The target is an archaeal PIN domain-containing protein.

Target sequence: MIRCVLDTSVIVKSLFIPSKSLSEEVYKREMETHKKCVFIVKKIEEDDVEIFIPKVCVVETAAVVRRLANKALSVKISNGILDSYEVIDEMLIFDSAWEIAVKTGCSGFDSYFIALAKIKKAALFTDDGGSHHHAKKTGVDSILIRNTEFADIEKFILE

Starting binder sequence: DEEEDPQFYLELAEEFMKFIKENGLDEDVYEELKDLLEEYDEVVEKAKENNDDAIEDELWDIMQEIVLLIVVERITFRSTIRQ

Co-folded model of the target and the binder:
Amino acid sequence: MIRCVLDTSVIVKSLFIPSKSLSEEVYKREMETHKKCVFIVKKIEEDDVEIFIPKVCVVETAAVVRRLANKALSVKISNGILDSYEVIDEMLIFDSAWEIAVKTGCSGFDSYFIALAKIKKAALFTDDGGSHHHAKKTGVDSILIRNTEFADIEKFILE
Amino acid sequence: DEEEDPQFYLELAEEFMKFIKENGLDEDVYEELKDLLEEYDEVVEKAKENNDDAIEDELWDIMQEIVLLIVVERITFRSTIRQ
Repeated sequence: MIRCVLDTSVIVKSLFIPSKSLSEEVYKREMETHKKCVFIVKKIEEDDVEIFIPKVCVVETAAVVRRLANKALSVKISNGILDSYEVIDEMLIFDSAWEIAVKTGCSGFDSYFIALAKIKKAALFTDDGGSHHHAKKTGVDSILIRNTEFADIEKFILE
Repeated sequence: DEEEDPQFYLELAEEFMKFIKENGLDEDVYEELKDLLEEYDEVVEKAKENNDDAIEDELWDIMQEIVLLIVVERITFRSTIRQ
């Protein structure tokens, strides 16, 4: 059974269909990414995959959903991930996150996701190219959704 | 391209409705999805007579409601099942 850390981008992109106002090329890419994120959330639930997130993921998700939708949904989804995923206290991640930030220059939030993936020996799922790039430099197994074929995501989760 | 998009959400909805029934879970979510699928069918019938942007927007809104409901419930539901 695999262990995963979900970046906030995966959760958020699973919730919202991309805007029709995007250019045709961007829309097609974003739609495929959205469908991959929906699949990941569904498959993680179905296959009882271990999901770890830092507490900041709850805060980031709440903020993004509040902006893209509404307060009620923001409350519901942030409580949902807090209760359903294994939320790891930043005190347990801090030293590793600090070291990663020094080594790579990634953002403070990204450093906690990457560090958690390293500590738990988990794969990091993200659609942020910067986060993916920094994660790979630290030896974390990172899956960049936009650049990973659907079949490869499916294979990874299933085995 | 866009023909595949509606099918994705319809299948996702039908699959989740079956999952709810098989696990004896929240009937309100089941009924809400059923209502959304019925609404989708009605709008598709309108589209056969009148292919305009307003119809496309309506179909889009239904699909957004479907995926949002399912993903939220999948996430929330995980804690209920896995206790």

All structures and outcomes here are computed predictions, not experimental measurements.

## Variant 1

What is the verdict on giving the binder leucine in place of Phe19, asparagine in place of Leu68 and lysine in place of Arg82?

Result: Predicted to be neutral, so the starting design remains the parent sequence. Binder position 82 trades a salt bridge with target Asp48 for a hydrogen bond to the backbone of target Asp47, perhaps an even exchange. The other mutated positions keep their partners.

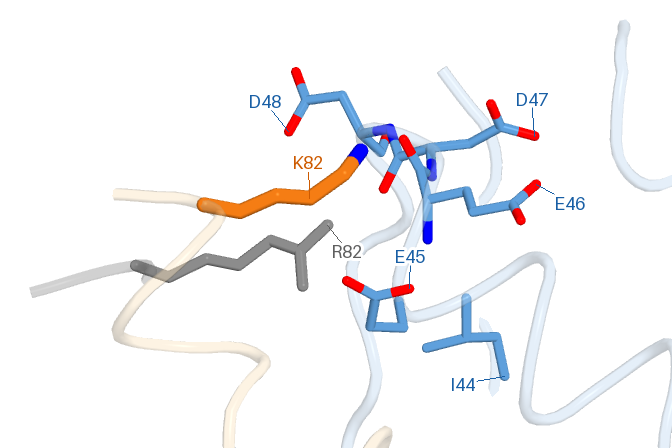
Lysine (orange) in place of Arg82 (gray), with target residues including Asp47 and Asp48 in blue. Throughout, dashed lines are the polar contacts of just the one model drawn; the description keeps to bonds found in a majority of the models.

## Variant 2

Are tyrosine in place of Phe8, glutamate in place of Trp60 and alanine in place of Ser79 likely to hurt the interaction?

Result: Yes, predicted binding weakens, and the parent stays. Binder Trp60 lies against target Ile17, Lys20, Tyr27 and Met31, whereas glutamate keeps only the lysine. That lost nonpolar coverage is a plausible cause, although binder position 8 also loses target Val38.

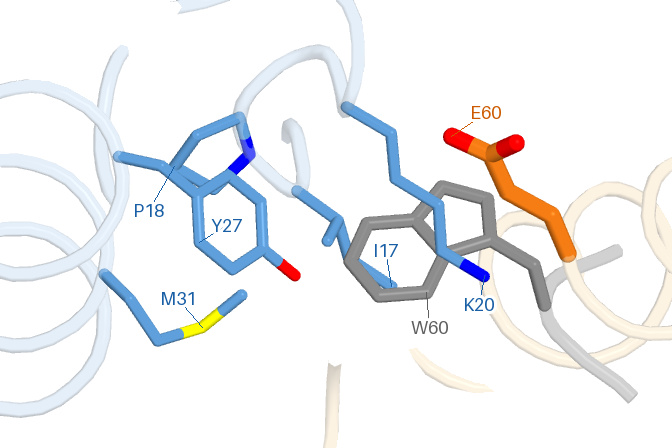
Glutamate in place of Trp60, with target Ile17, Lys20, Tyr27 and Met31.

## Variant 3

If the parent sequence acquires tyrosine in place of Trp60 and isoleucine in place of Val72, which way does binding move?

Result: Upward, by prediction, and both mutations carry forward. The tyrosine gives up target Tyr27 and Met31 but still covers Ile17 and Lys20, and it hydrogen-bonds to the target backbone at Ile17 and Pro18. The larger isoleucine reaches target Leu15, Leu73 and Ile77 as well as Lys76. Either mutation could supply the gain.

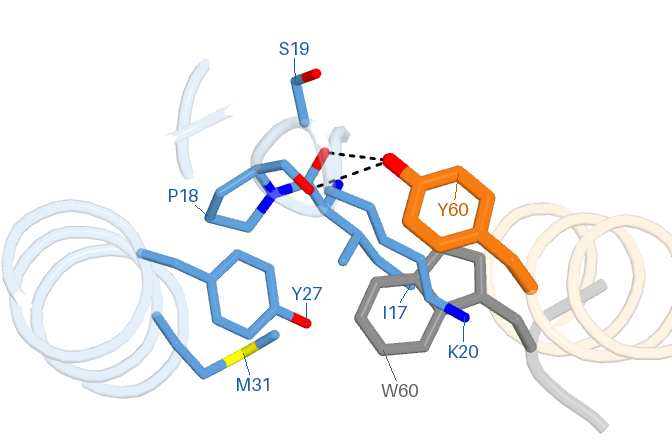
Tyrosine in place of Trp60, with target Ile17, Pro18 and Lys20.

## Variant 4

What is the verdict on phenylalanine in place of Tyr9, aspartate in place of Tyr60 and asparagine in place of Leu68?

Result: Strongly detrimental in the prediction, so the parent stands. Without its hydroxyl, binder position 9 loses the hydrogen bond to target His34. The short aspartate forfeits the backbone bonds made by binder Tyr60, and the asparagine largely withdraws from target Leu15 and Phe16. All may contribute.

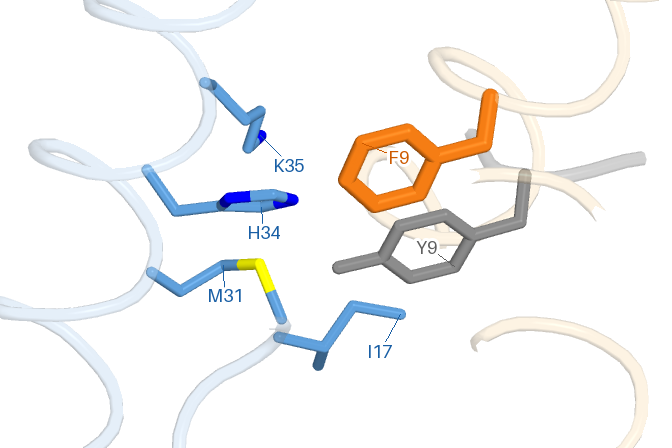
Phenylalanine in place of Tyr9, with target Ile17, Met31 and His34.

## Variant 5

Would glutamate in place of Asp5, phenylalanine in place of Ile75 and leucine in place of Arg78 harm the interaction?

Result: Yes, modelled binding falls sharply, and none is kept. Leucine's side chain cannot reproduce the arginine's hydrogen bonds to the target backbone at Ile44, Val49 and Ser84. The phenylalanine loses target Val41, Ile77 and a hydrogen bond to Ser84, while binder position 5 loses its salt bridge with target Lys35.

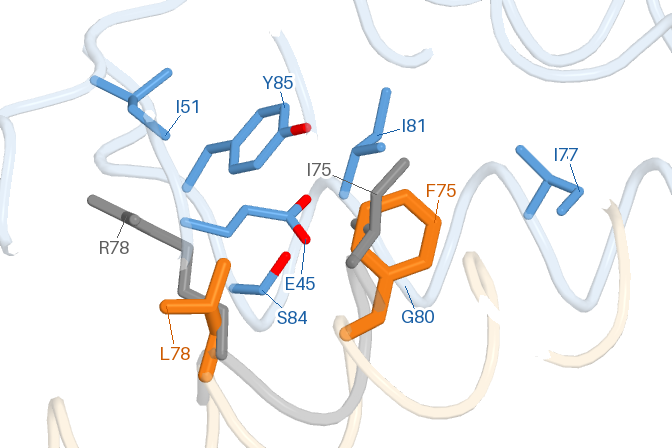
Phenylalanine in place of Ile75 and leucine in place of Arg78, with target Ile81, Ser84 and Tyr85.

## Variant 6

With arginine in place of Asp1 and histidine in place of Arg74, where does binding go?

Result: Probably nowhere; the prediction stays flat and the parent is retained. Binder position 1 has no steady partner either way. The histidine replaces salt bridges to target Glu45 and Glu46 with contact to the former and a hydrogen bond to the latter, suggesting those bridges are dispensable.

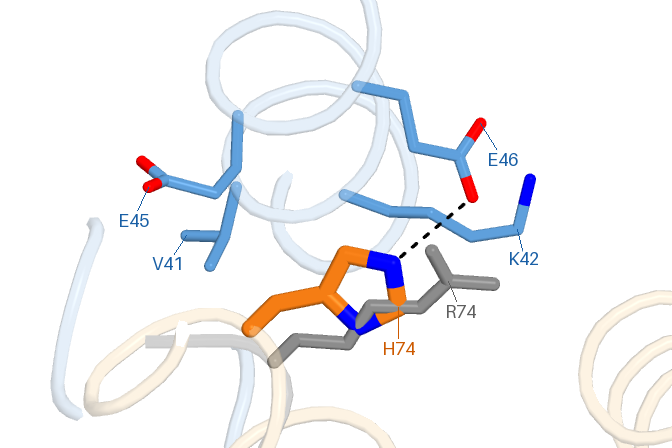
Histidine in place of Arg74, with target Lys42, Glu45 and Glu46.

## Variant 7

What is the verdict on tyrosine in place of Asp5, serine in place of Arg74 and methionine in place of Arg78?

Result: Computed to be detrimental, so all are dropped. Methionine touches target Ile44 and Glu45 but lacks arginine's hydrogen bonds to the target backbone. Salt bridges to target Lys35, Glu45 and Glu46 also vanish. Since variant 6 tolerates losing the glutamate bridges, binder positions 5 and 78 are the likelier causes.

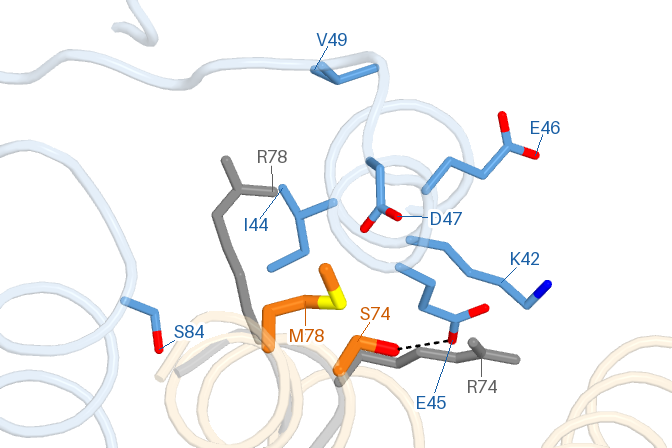
Methionine in place of Arg78 and serine in place of Arg74, with target Ile44, Glu45 and Glu46.

## Variant 8

Is the interaction likely to suffer with methionine in place of Tyr60, isoleucine in place of Gln64 and leucine in place of Arg78?

Result: Yes, severely in the prediction, and the parent stays. The binder cannot be placed reliably, so there are no new contacts to interpret. Each original side chain hydrogen-bonds to the target backbone, the glutamine at target Leu15 and Ile17, and nonpolar replacements presumably remove those anchors.

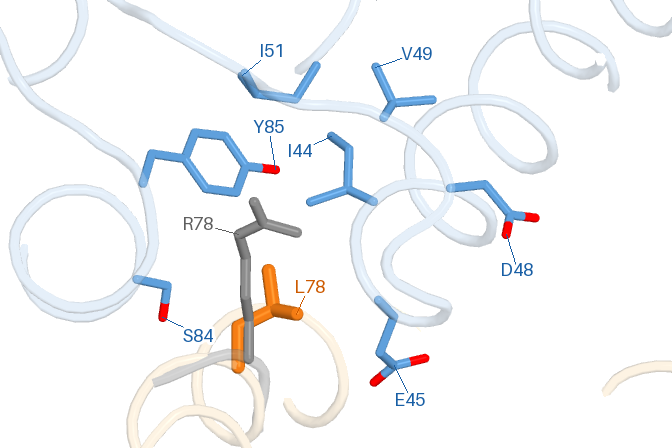
Leucine in place of Arg78, with target Ile44, Val49 and Ser84.

## Variant 9

If the parent sequence takes leucine in place of Met63 and serine in place of Val71, which way does binding move?

Result: Downward, as modelled, so neither is kept. Binder Val71 nestles against target Ser14, Leu15 and Val38, whereas serine offers only a hydrogen bond to the target backbone at Ser14. Binder position 63 merely grazes the target either way, which points to lost hydrophobic contact at 71.

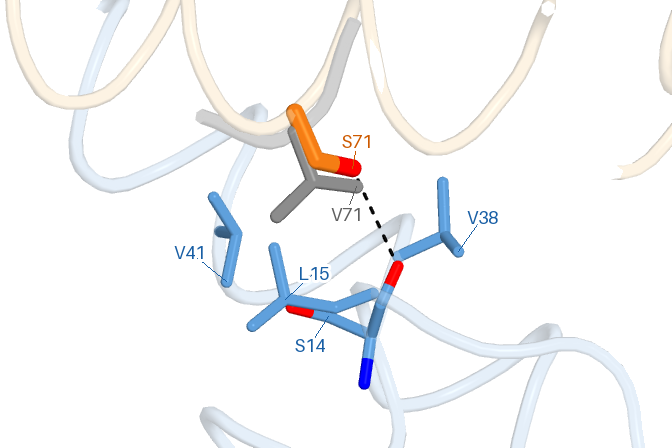
Serine in place of Val71, with target Ser14, Leu15 and Val38.

## Variant 10

What is the verdict on glutamate in place of Phe19, leucine in place of Phe77 and lysine in place of Arg78?

Result: Predicted to be beneficial, and this becomes the parent sequence. Of the arginine's backbone bonds, lysine keeps only that to target Val49, but it adds a salt bridge with target Asp48 and rests against Ile44 and Ile51. The leucine makes fuller contact with target Glu45. These gains apparently outweigh placing the new glutamate near the like charge of target Glu46.

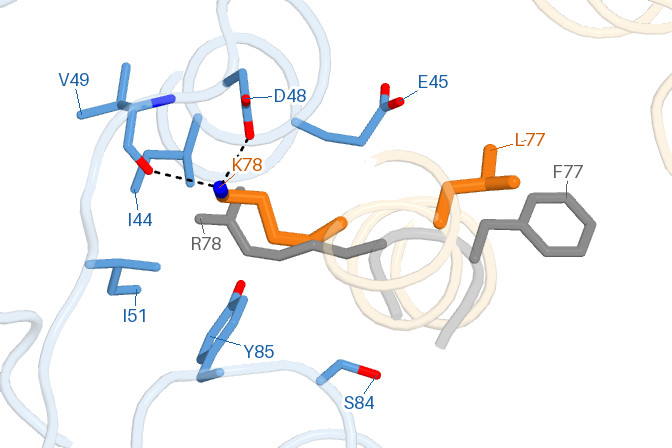
Lysine in place of Arg78 and leucine in place of Phe77, with target Glu45, Asp48 and Val49.

## Variant 11

Are methionine in place of Tyr9, methionine in place of Leu68 and asparagine in place of Ile81 likely to hurt?

Result: Yes, computed binding declines, and the parent holds. Binder position 9 loses its grip on target Ile17 and His34, the likeliest cause. Binder Met68 gains target Phe16, evidently without compensating, and binder position 81 stays peripheral.

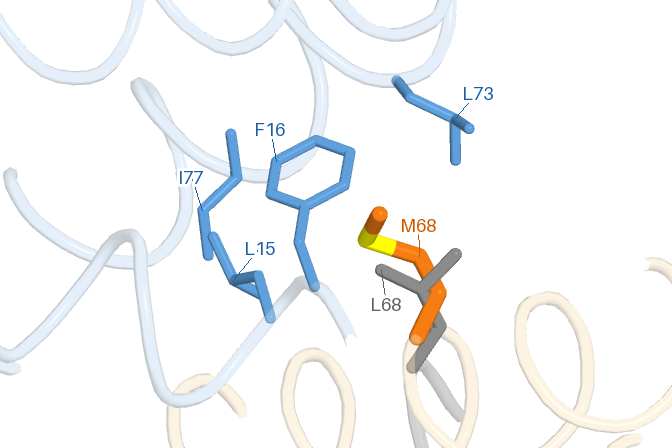
Methionine in place of Leu68, with target Leu15 and Phe16.

## Variant 12

Where does binding head with phenylalanine in place of Leu68, glutamate in place of Val71 and glutamate in place of Arg82?

Result: Steeply downward in the prediction, so none carries forward. Binder Glu71 loses target Ser14 and Leu15 and brings a charge to a largely nonpolar patch, which is probably costly. Binder position 82 loses its salt bridge with target Asp48. The phenylalanine's added contacts with target Phe16 and Leu73 do not rescue the variant.

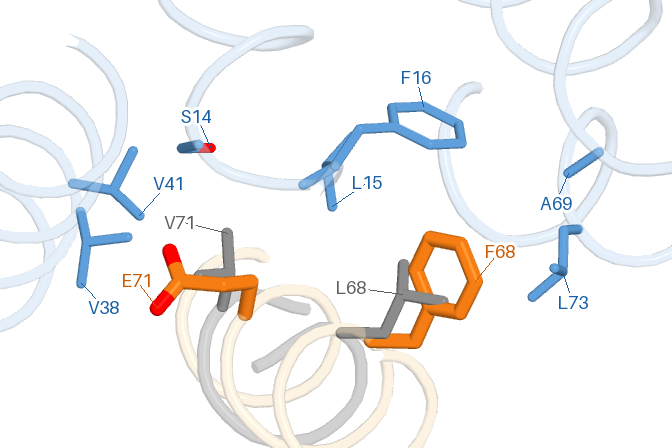
Phenylalanine in place of Leu68 and glutamate in place of Val71, with target Leu15, Phe16 and Val38.

## Variant 13

What is the verdict on aspartate in place of Glu15, isoleucine in place of Tyr60 and leucine in place of Ile75?

Result: Detrimental as modelled, leaving the parent unchanged. The shorter aspartate loses the salt bridge to target Lys42, and the isoleucine gives up the backbone bonds to target Ile17 and Pro18. Binder position 75 keeps its contacts, so the other mutations look more responsible.

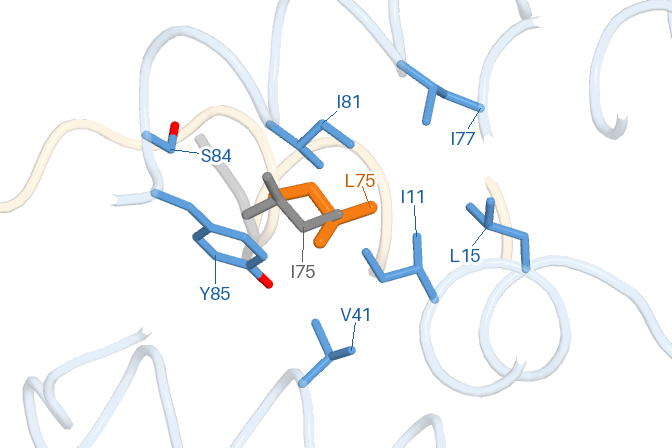
Leucine in place of Ile75, with target Val41, Ile81 and Tyr85.

## Variant 14

Would isoleucine in place of Pro6, isoleucine in place of Leu12 and phenylalanine in place of Met63 harm the interaction?

Result: No, they are predicted to help, and all join the parent sequence. The contacts do not explain why: binder position 6 has no steady partner, 12 loses target Val38, and 63 still only brushes target Ile17.

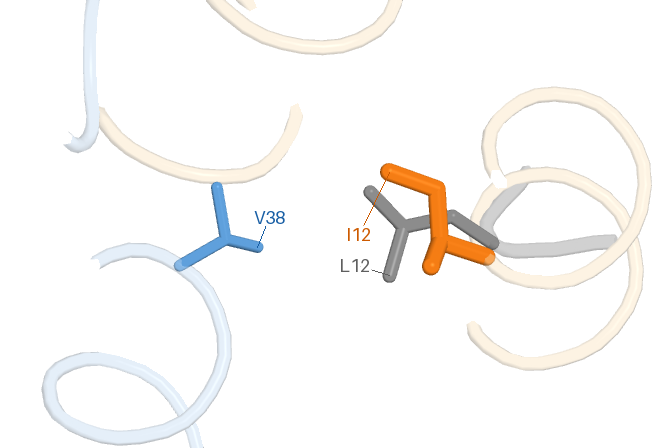
Isoleucine in place of Leu12, with target Val38.

## Variant 15

If the parent sequence acquires histidine in place of Tyr9, glutamate in place of Ile55 and glutamate in place of Thr76, which way does binding move?

Result: Far downward, by prediction, and the parent stays. The histidine keeps a hydrogen bond to target His34 but loses target Ile17, while binder Glu76 gains a salt bridge with target Lys76. These shifts hardly explain so large a drop. Binder position 55 has no steady target contact, so a charge there might instead unsettle the fold.

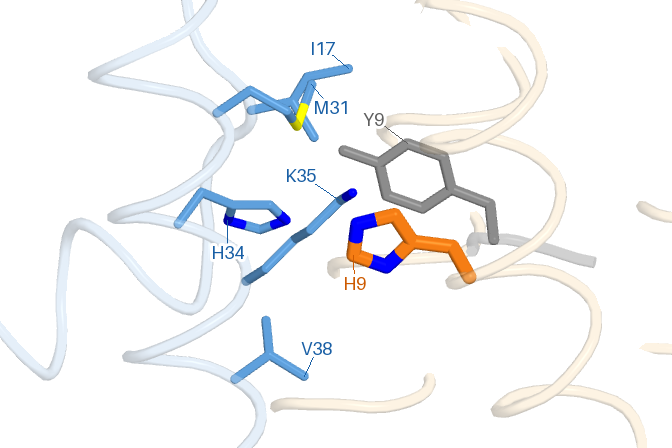
Histidine in place of Tyr9, with target Ile17 and His34.

## What the predictions favor

Variant 14 is the best overall, with a confidently modelled interface and far better predicted binding than the start. It combines the mutations of variants 3, 10 and 14.

Final sequence: DEEEDIQFYLEIAEEFMKEIKENGLDEDVYEELKDLLEEYDEVVEKAKENNDDAIEDELYDIFQEIVLLIVIERITLKSTIRQ

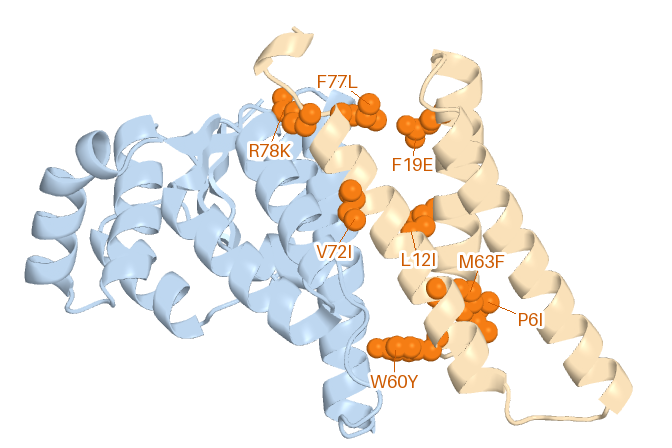
The final complex, with the target pale blue, the binder pale orange and mutated side chains as orange spheres.

Because every variant combines mutations, preferences at single positions are inferences. The predictions favor binder side chains that hydrogen-bond to the target backbone: Tyr60 and Gln64 around target Ile17, and a long, positive residue at 78, with lysine also pairing with target Asp48. They favor compact hydrophobic residues between those anchors, with binder Val71 against target Leu15 and Val38, binder Ile72 against target Ile77, and binder Ile75 against target Ile81 and Tyr85. On the binder's first helix, they favor Tyr9 against target Ile17 and His34, and acids at 5 and 15 that reach target Lys35 and Lys42.

Binder positions 74 and 82 appear to tolerate some change. The predictions argue against nonaromatic residues at 60, nonpolar ones at 78, polar or charged ones at 71, and replacing Tyr9.